Interviewer: How does a nanobody grip a site where greasy side chains and exposed strand backbone lie among charged residues? The target is the pyrroloquinoline quinone biosynthesis peptide chaperone PqqD from Myxococcia.

Target: MGCATVRPRHDRALLEGRSVSDDARRPVLARRARLRWDAARSRHVVVVPEGVLALTEEGAEITALLDGQRSLRAVIDAVAGAHPEAPRELVEADVREFVQRLVERGYVTLEAP

Starting nanobody: EVQLVESGGGLVQPGGSLRLSCTASGMIDSENTMGWYRQAPGNQRELAATISSGGTINYADSVKGRFTISRDKNTVYLQMNSLKPEDTAVYYCHLQLHVHKMYTENYWGQGTQVTVSS

Folding the sequences together gives this model.
């Protein structure tokens, strides 16, 4: 059940189009990205050298869990558990879409279990 | 890897004109807003003008009628006429991308100095 060997970049487009469906991998903010509190605007942001990602409360909740210490499944379970009023399948889809987008933009990496 | 390259600042007498330009490059989603913010010494950065990819324009009250923002795809221009000493500031190009419902990406240029002085 070990994680598959990371493929060369040329082959990863297909796998990365589906990479956030591999729930065992551990999402983590890229080294160049830092989660910070913006006191002036009372919101969390992710700071990178070229800019700032302004997060909604929902985005901040998810991002705080992207520390490389838990699988994507665990991230989904934690967010869904915190929001029992929301249909689980919608929460799961939102988390996957959000993480996938950050991976595509280079702000999150998926680490092997 | 989004980059903003600004130009057009300088020194000008009151009543004069300057034209700023800024080109954004990299992975730029088609739905975005570009604009100009400015920061005078000792002040917070403030909006001067924005223009969305859909053509919606917003101006700060302090520049209405004197400044005109326009864009051509990923290049934004600010025509500044009837310049006053209080327009003296560093002008920053800003790009906001609406990538996802849970966050926006915000990028800033390095700034270009505009000085209005006799």
């Amino acid at each position: 059940m070990g994680c598959a060997t990371v493929r060369p970049r040329h082959d990863r487009a297909l796998l990365e189009g589906r990479s956030v469906s591999d729930d065992a991998r551990r999402p983590v903010l890229a080294r160049r990205a830092r989660l910070r509190w913006d006191a002036a605007r009372s919101r969390h942001v992710v700071v990178v050298p070229e800019g700032v990602l302004a997060l909604t409360e929902e985005g901040a909740e998810i991002t705080a869990l992207l520390d490389g210490q838990r699988s994507l499944r665990a991230v989904i379970d934690a967010v869904a558990g915190a929001h029992p009023e929301a249909p689980r399948e919608l929460v799961e889809a939102d988390v996957r879409e959000f993480v996938q987008r950050l991976v595509e933009r280079g702000y999150v990496t998926l680490e092997a279990p | 890897e989004v980059q903003l390259v600004e130009s057009g600042g300088g020194l000008v007498q009151p009543g004069g004109s300057l034209r700023l330009s800024c080109t954004a490059s990299g992975m730029i989603d088609s739905e975005n807003t570009m604009g100009w913010y400015r920061q005078a010494p000792g002040n917070q950065r403030e909006l001067a003008a924005t223009i969305s990819s859909g053509g919606t324009i917003n101006y700060a009250d302090s520049v209405k009628g004197r400044f005109t923002i326009s864009r051509d795809k990923n290049t934004v221009y600010l025509q500044m006429n009837s310049l006053k000493p209080e327009d003296t500031a560093v002008y920053y190009c800003h790009l906001q991308l609406h990538v996802h419902k849970m966050y926006t990406e915000n990028y800033w240029g390095q700034g270009t100095q505009v000085t209005v002085s006799s």

Designer: It has to bury the nonpolar surface while finding partners for the polar groups. The structures and binding effects here all come from computation rather than experiment. Numbering is sequential along each chain, not by an antibody scheme.

Interviewer: Take M102H/N106W, in the binder's CDR3 loop. Met102 hydrogen-bonds to target Thr56 and packs against Glu58, Gly59, Ile62, Asp94 and Phe98. Asn106 hydrogen-bonds to the target's Val52 backbone.

Designer: Predicted binding is sharply reduced. His102 gains a hydrogen bond to Asp94 but loses Ile62. Trp106 keeps the backbone pairing and touches target Arg41 and Ala54, while binder Val99 loses its packing. Histidine may fill the hydrophobic recess less well than methionine.

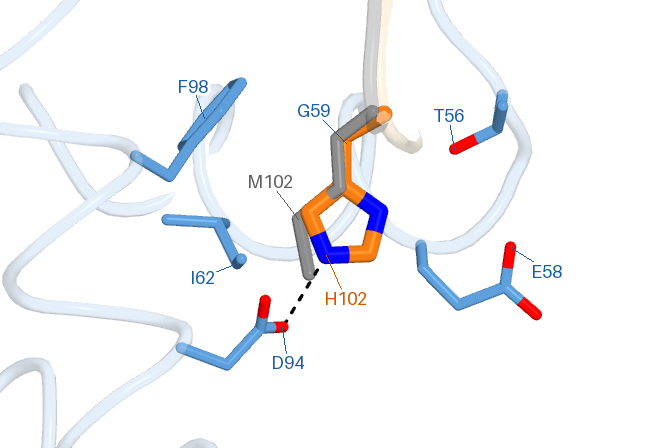
M102H near target Thr56, Ile62, Asp94 and Phe98, with the old side chain gray, the new orange and target residues blue. These views use one predicted model apiece and draw its polar contacts as dashes; only those that persist from model to model count as bonds in the text.

Interviewer: What about M102G/T104D? Met102 fills that recess, and Thr104 pairs backbones with target Ala54.

Designer: It is computed to be highly unfavorable, with no reliable bound structure. Glycine has no side chain to bury, though the aspartate could share the blame.

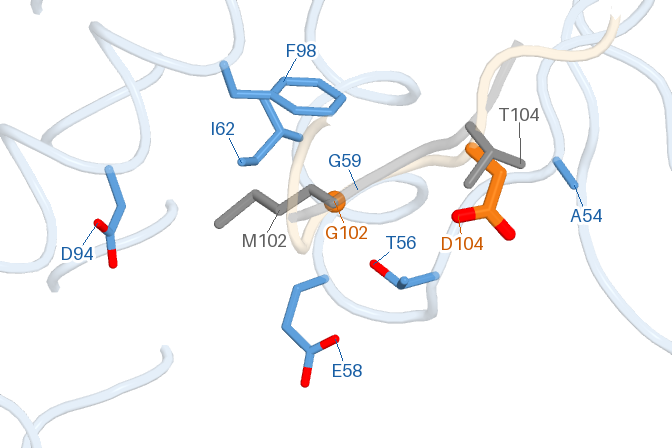
M102G/T104D near target Ala54, Thr56, Ile62 and Phe98.

Interviewer: In K101E/N106D, Lys101 starts with a salt bridge to target Asp94, and Asn106 with its bonds to Val52.

Designer: This mutant underperforms in silico. Glu101 puts negative charge beside Asp94, probably causing repulsion. Asp106 keeps the backbone pairing but cannot donate asparagine's side-chain hydrogen bond. A new salt bridge from binder Glu1 to target Arg32 does not compensate.

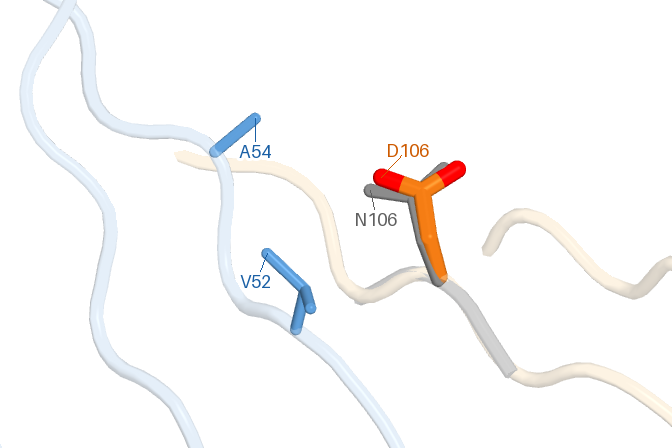
N106D beside target Val52 and Ala54.

Interviewer: And N106W/Y107I? Asn106 holds Val52, while binder Tyr107 rests on target Glu50 and Gly51 and hydrogen-bonds to the target's own Tyr107.

Designer: The pair is expected to reduce affinity greatly, and its placement is uncertain. Both mutants carrying Trp106 fare badly, so its bulk is suspect, but it never appears alone.

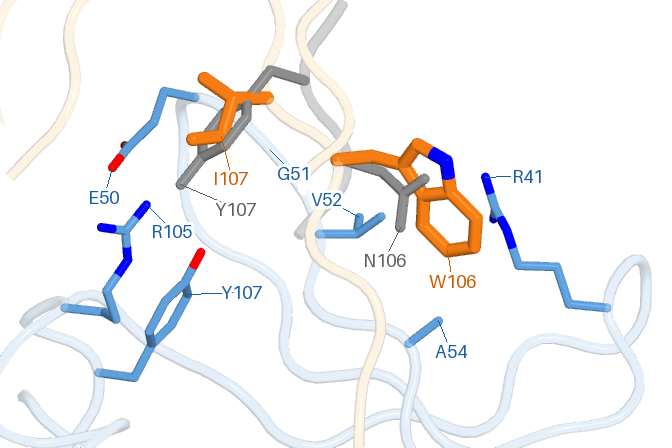
N106W/Y107I near target Glu50, Gly51, Val52 and Tyr107.

Interviewer: V99H/K101F replaces Val99, which lies against target Arg101 and Arg105, and Lys101, the partner of Asp94.

Designer: It is predicted to impair binding severely, and no dependable complex emerges. Phenylalanine cannot form the salt bridge, and histidine may crowd the arginines.

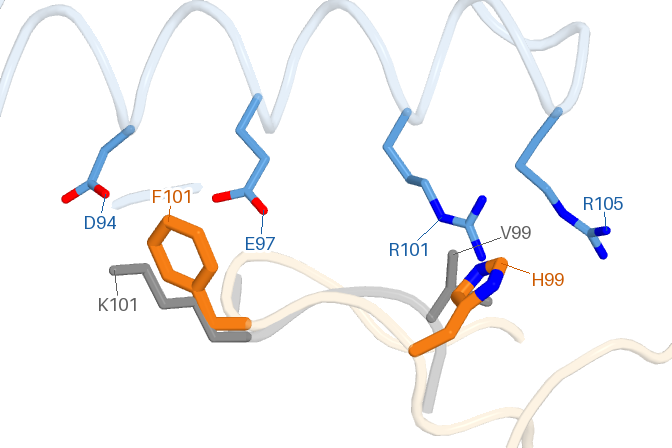
V99H/K101F overlaid on the earlier pose, near target Asp94, Arg101 and Arg105.

Interviewer: How does H100Y/Y103M fare? His100 touches target Glu97, Phe98 and Arg101. Tyr103 sits among Leu53, Leu55, Phe98, Arg101 and Leu102.

Designer: Predicted binding is much reduced, without a credible binding mode. Methionine may fill that pocket less well than a flat ring, or tyrosine may be too large at 100.

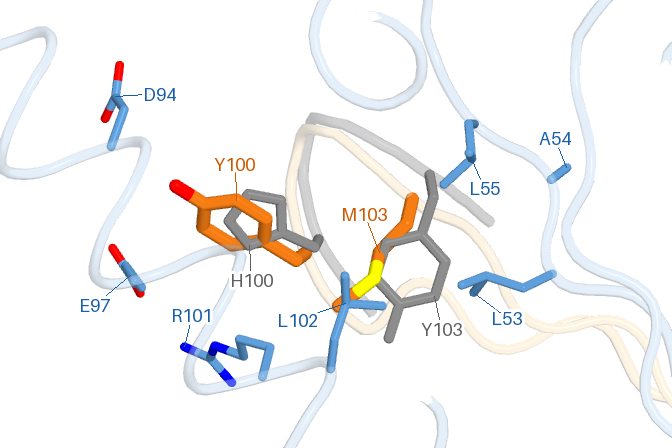
H100Y/Y103M near target Leu53, Leu55, Glu97 and Arg101.

Interviewer: Y103F/N106H changes that same pocket tyrosine, along with the asparagine bonded to Val52.

Designer: It outperforms in silico, becoming the best design so far. Phe103 keeps the same neighbors. His106 keeps the backbone pairing and packs against Val52 in place of the side-chain bond. A leucine-lined pocket plausibly prefers a ring without a hydroxyl, but either mutation could be responsible.

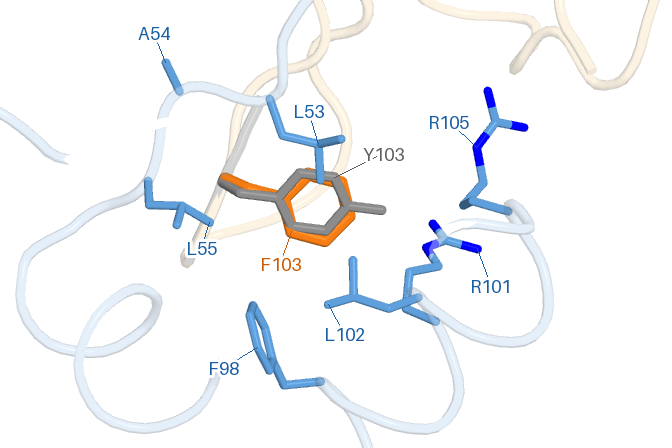
Y103F among target Leu53, Leu55, Phe98 and Leu102.

Interviewer: On that new background, consider I28V/E105S. Ile28, in CDR1, only grazes target Arg105. Glu105 forms a salt bridge with that arginine, packs on Leu53 and hydrogen-bonds to target Tyr107.

Designer: The computed effect is strongly unfavorable, and the binder finds no convincing position. Serine is short and neutral, so losing the glutamate's contacts is the likelier cause.

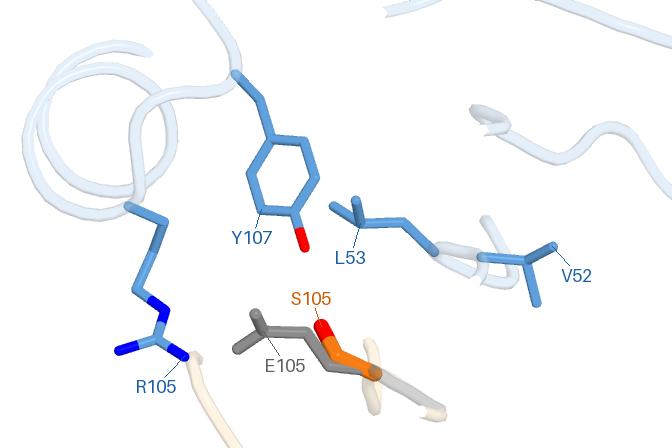
E105S overlaid on the earlier pose, near target Leu53, Arg105 and Tyr107.

Interviewer: What of M27I/F103L? Met27 bonds to target Arg105 through its backbone, and Phe103 fills the leucine-lined pocket.

Designer: These mutations are expected to reduce affinity. Ile27 keeps the backbone bond, but Leu103 retains only Leu53 and Leu102, losing Leu55, Phe98 and Arg101. Binder Ser30 and Val99 gain bonds to Arg101, while contacts at 102, 105 and 106 thin out. Leucine seems to underfill the pocket.

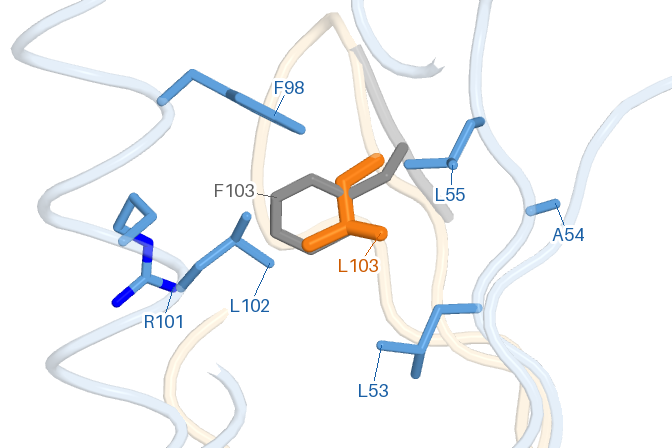
F103L near target Leu53, Leu55, Phe98 and Leu102.

Interviewer: F103R/T104V alters the pocket ring and the neighbor that pairs with Ala54.

Designer: It underperforms badly in silico, leaving no trustworthy structure. Arginine would put a charge among leucines and near target Arg101, which is probably costly whatever the valine does.

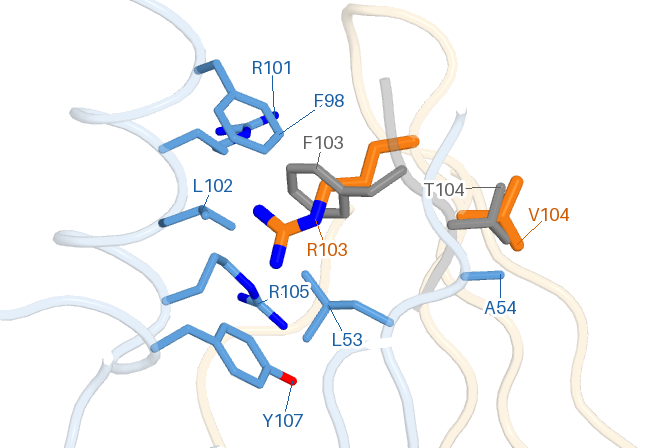
F103R/T104V overlaid on the earlier pose, near target Leu53, Ala54, Phe98 and Arg101.

Interviewer: With K101N/T104L, the original contacts are the Asp94 salt bridge and the Ala54 backbone pairing.

Designer: A large loss of binding is predicted, with the complex poorly defined. Every replacement of Lys101 removes its positive charge and comes with a loss, suggesting the bridge matters, although Leu104 may contribute.

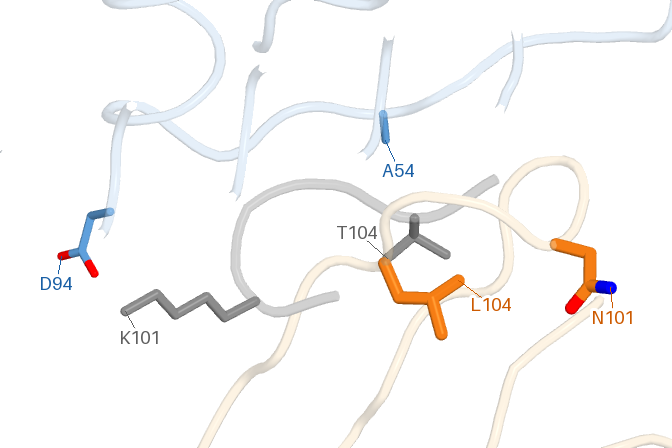
K101N/T104L near target Ala54 and Asp94.

Interviewer: M27R/E105Q changes two partners of target Arg105, one bonding through its backbone and one through its charge.

Designer: Predicted binding is greatly reduced, and no reliable arrangement appears. Glutamine keeps glutamate's shape without the charge, while Arg27 could repel the target's arginine.

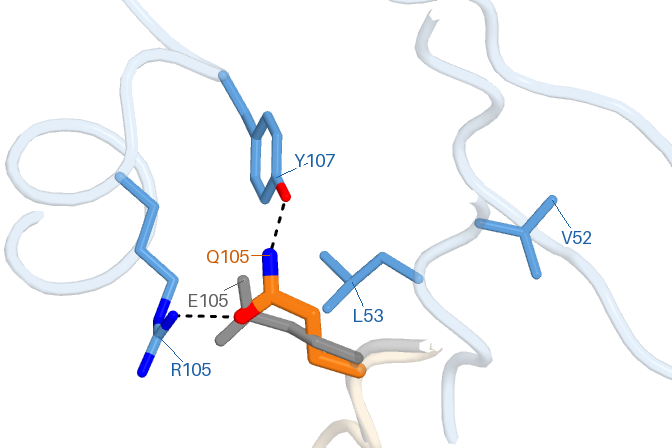
E105Q near target Leu53, Arg105 and Tyr107.

Interviewer: What happens with D29F/T104V? Asp29, in CDR1, forms a salt bridge with target Arg101, and Thr104 pairs with Ala54.

Designer: This is computed to be very unfavorable, again without a dependable structure. Phenylalanine forfeits the charge pairing and valine removes a hydroxyl. Either could matter.

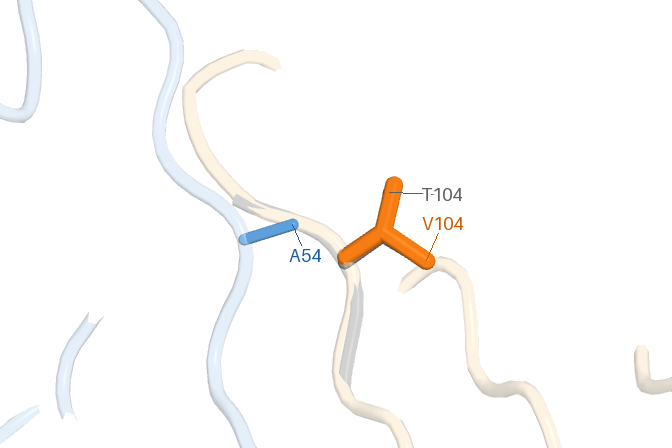
T104V beside target Ala54.

Interviewer: T104K/E105Y replaces neighbors, the threonine at Ala54 and the glutamate bridging to Arg105.

Designer: The mutant is expected to reduce affinity steeply, and its position is unresolved. The bridge cannot form, and larger side chains may disturb the strand pairing.

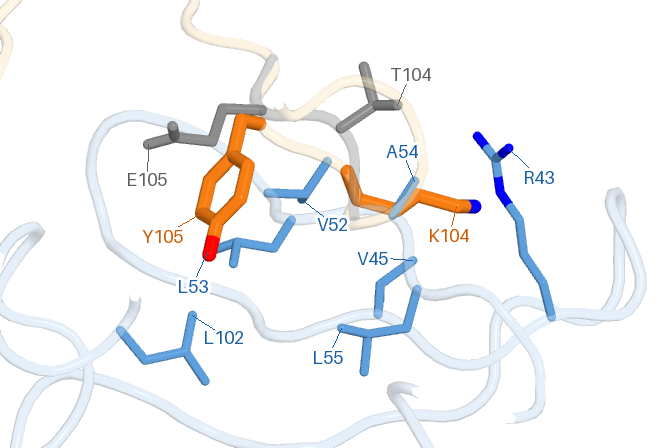
T104K/E105Y overlaid on the earlier pose, near target Arg43, Val52, Leu53 and Ala54.

Interviewer: And Q96E/Y107L? Gln96 has no steady target contact. Binder Tyr107 now touches Glu50 and hydrogen-bonds to target Tyr107.

Designer: It is predicted to improve binding, so both mutations join the best design so far. Leu107 keeps Glu50 without the hydrogen bond, and Glu96 still has no steady partner. Binder His100 loses a bond to Glu97, and Phe103 loses Leu55. The contacts don't explain the gain.

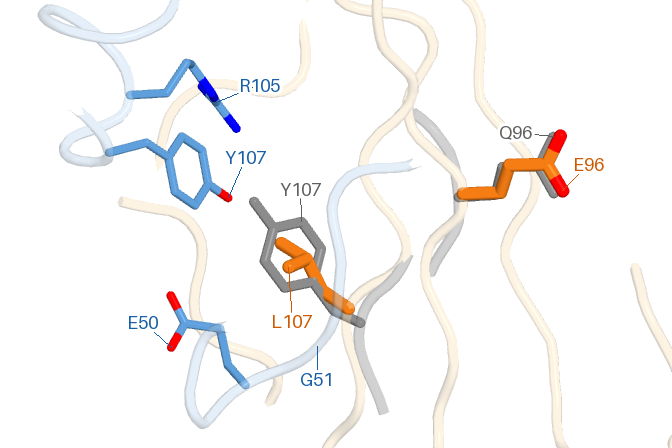
Q96E/Y107L near target Glu50, Gly51, Arg105 and Tyr107.

Interviewer: In T104M/E105M, methionines replace the Ala54 partner and the glutamate that contacts Leu53, Arg105 and Tyr107.

Designer: It underperforms heavily in silico. Met104 keeps the backbone pairing, and Met105 packs against all those target residues, but the salt bridge and hydrogen bond disappear. Packing apparently cannot replace them, consistent with the other mutants at 105, though Met104 may also cost something.

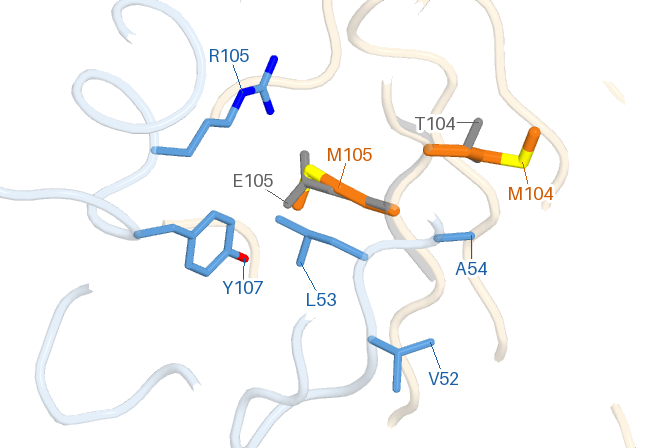
T104M/E105M near target Leu53, Ala54, Arg105 and Tyr107.

Interviewer: What about H98F/T104S? Binder His98 has no steady contact, and Thr104 pairs with Ala54.

Designer: The pair is expected to enhance affinity and is kept. Ser104 preserves the pairing, and the binder's new Phe98 makes no steady contact. Binder Gly26 gains a backbone bond to Arg105, Leu107 reaches Gly51, and Glu1 no longer sits near the like-charged Glu50. A small hydroxyl side chain may suit 104, though Phe98 could act through loop shape.

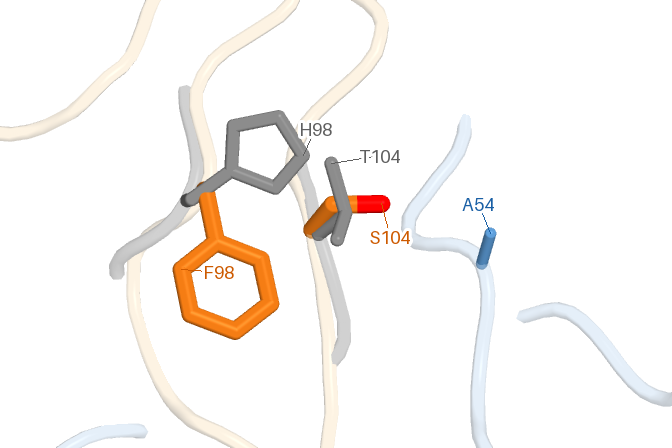
H98F/T104S, with target Ala54.

Interviewer: Which design comes out on top?

Designer: That one, carrying Q96E/H98F/Y103F/T104S/N106H/Y107L. Its predicted binding is far better than the starting nanobody's, and its interface is modelled with confidence.

Final nanobody: EVQLVESGGGLVQPGGSLRLSCTASGMIDSENTMGWYRQAPGNQRELAATISSGGTINYADSVKGRFTISRDKNTVYLQMNSLKPEDTAVYYCHLELFVHKMFSEHLWGQGTQVTVSS

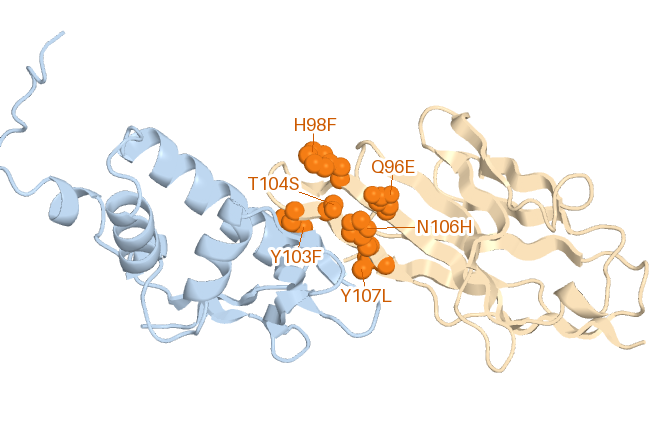
The final complex, target pale blue and binder pale orange, with changed side chains as orange spheres.

Interviewer: So what does this target want from a binder?

Designer: The predictions favor a CDR3 that runs along the target as a strand, with binder positions 102, 104, 106 and 108 pairing backbones with Thr56, Ala54, Val52 and Glu50. They favor methionine at 102, reaching Ile62, and phenylalanine at 103, among Leu53, Phe98 and Leu102. Opposite charges flank that core: binder Lys101 meets Asp94, and Glu105 meets Arg105. Val99 and His100 cover the neighboring helix, while serine at 104, histidine at 106 and leucine at 107 are compatible with the best predicted binding.

They disfavor removing either flanking charge, losing the ring at 103, shortening the side chain at 102, and placing larger or hydroxyl-free residues at 104 or tryptophan at 106. Since every mutant combines two mutations, each single-position preference remains an inference.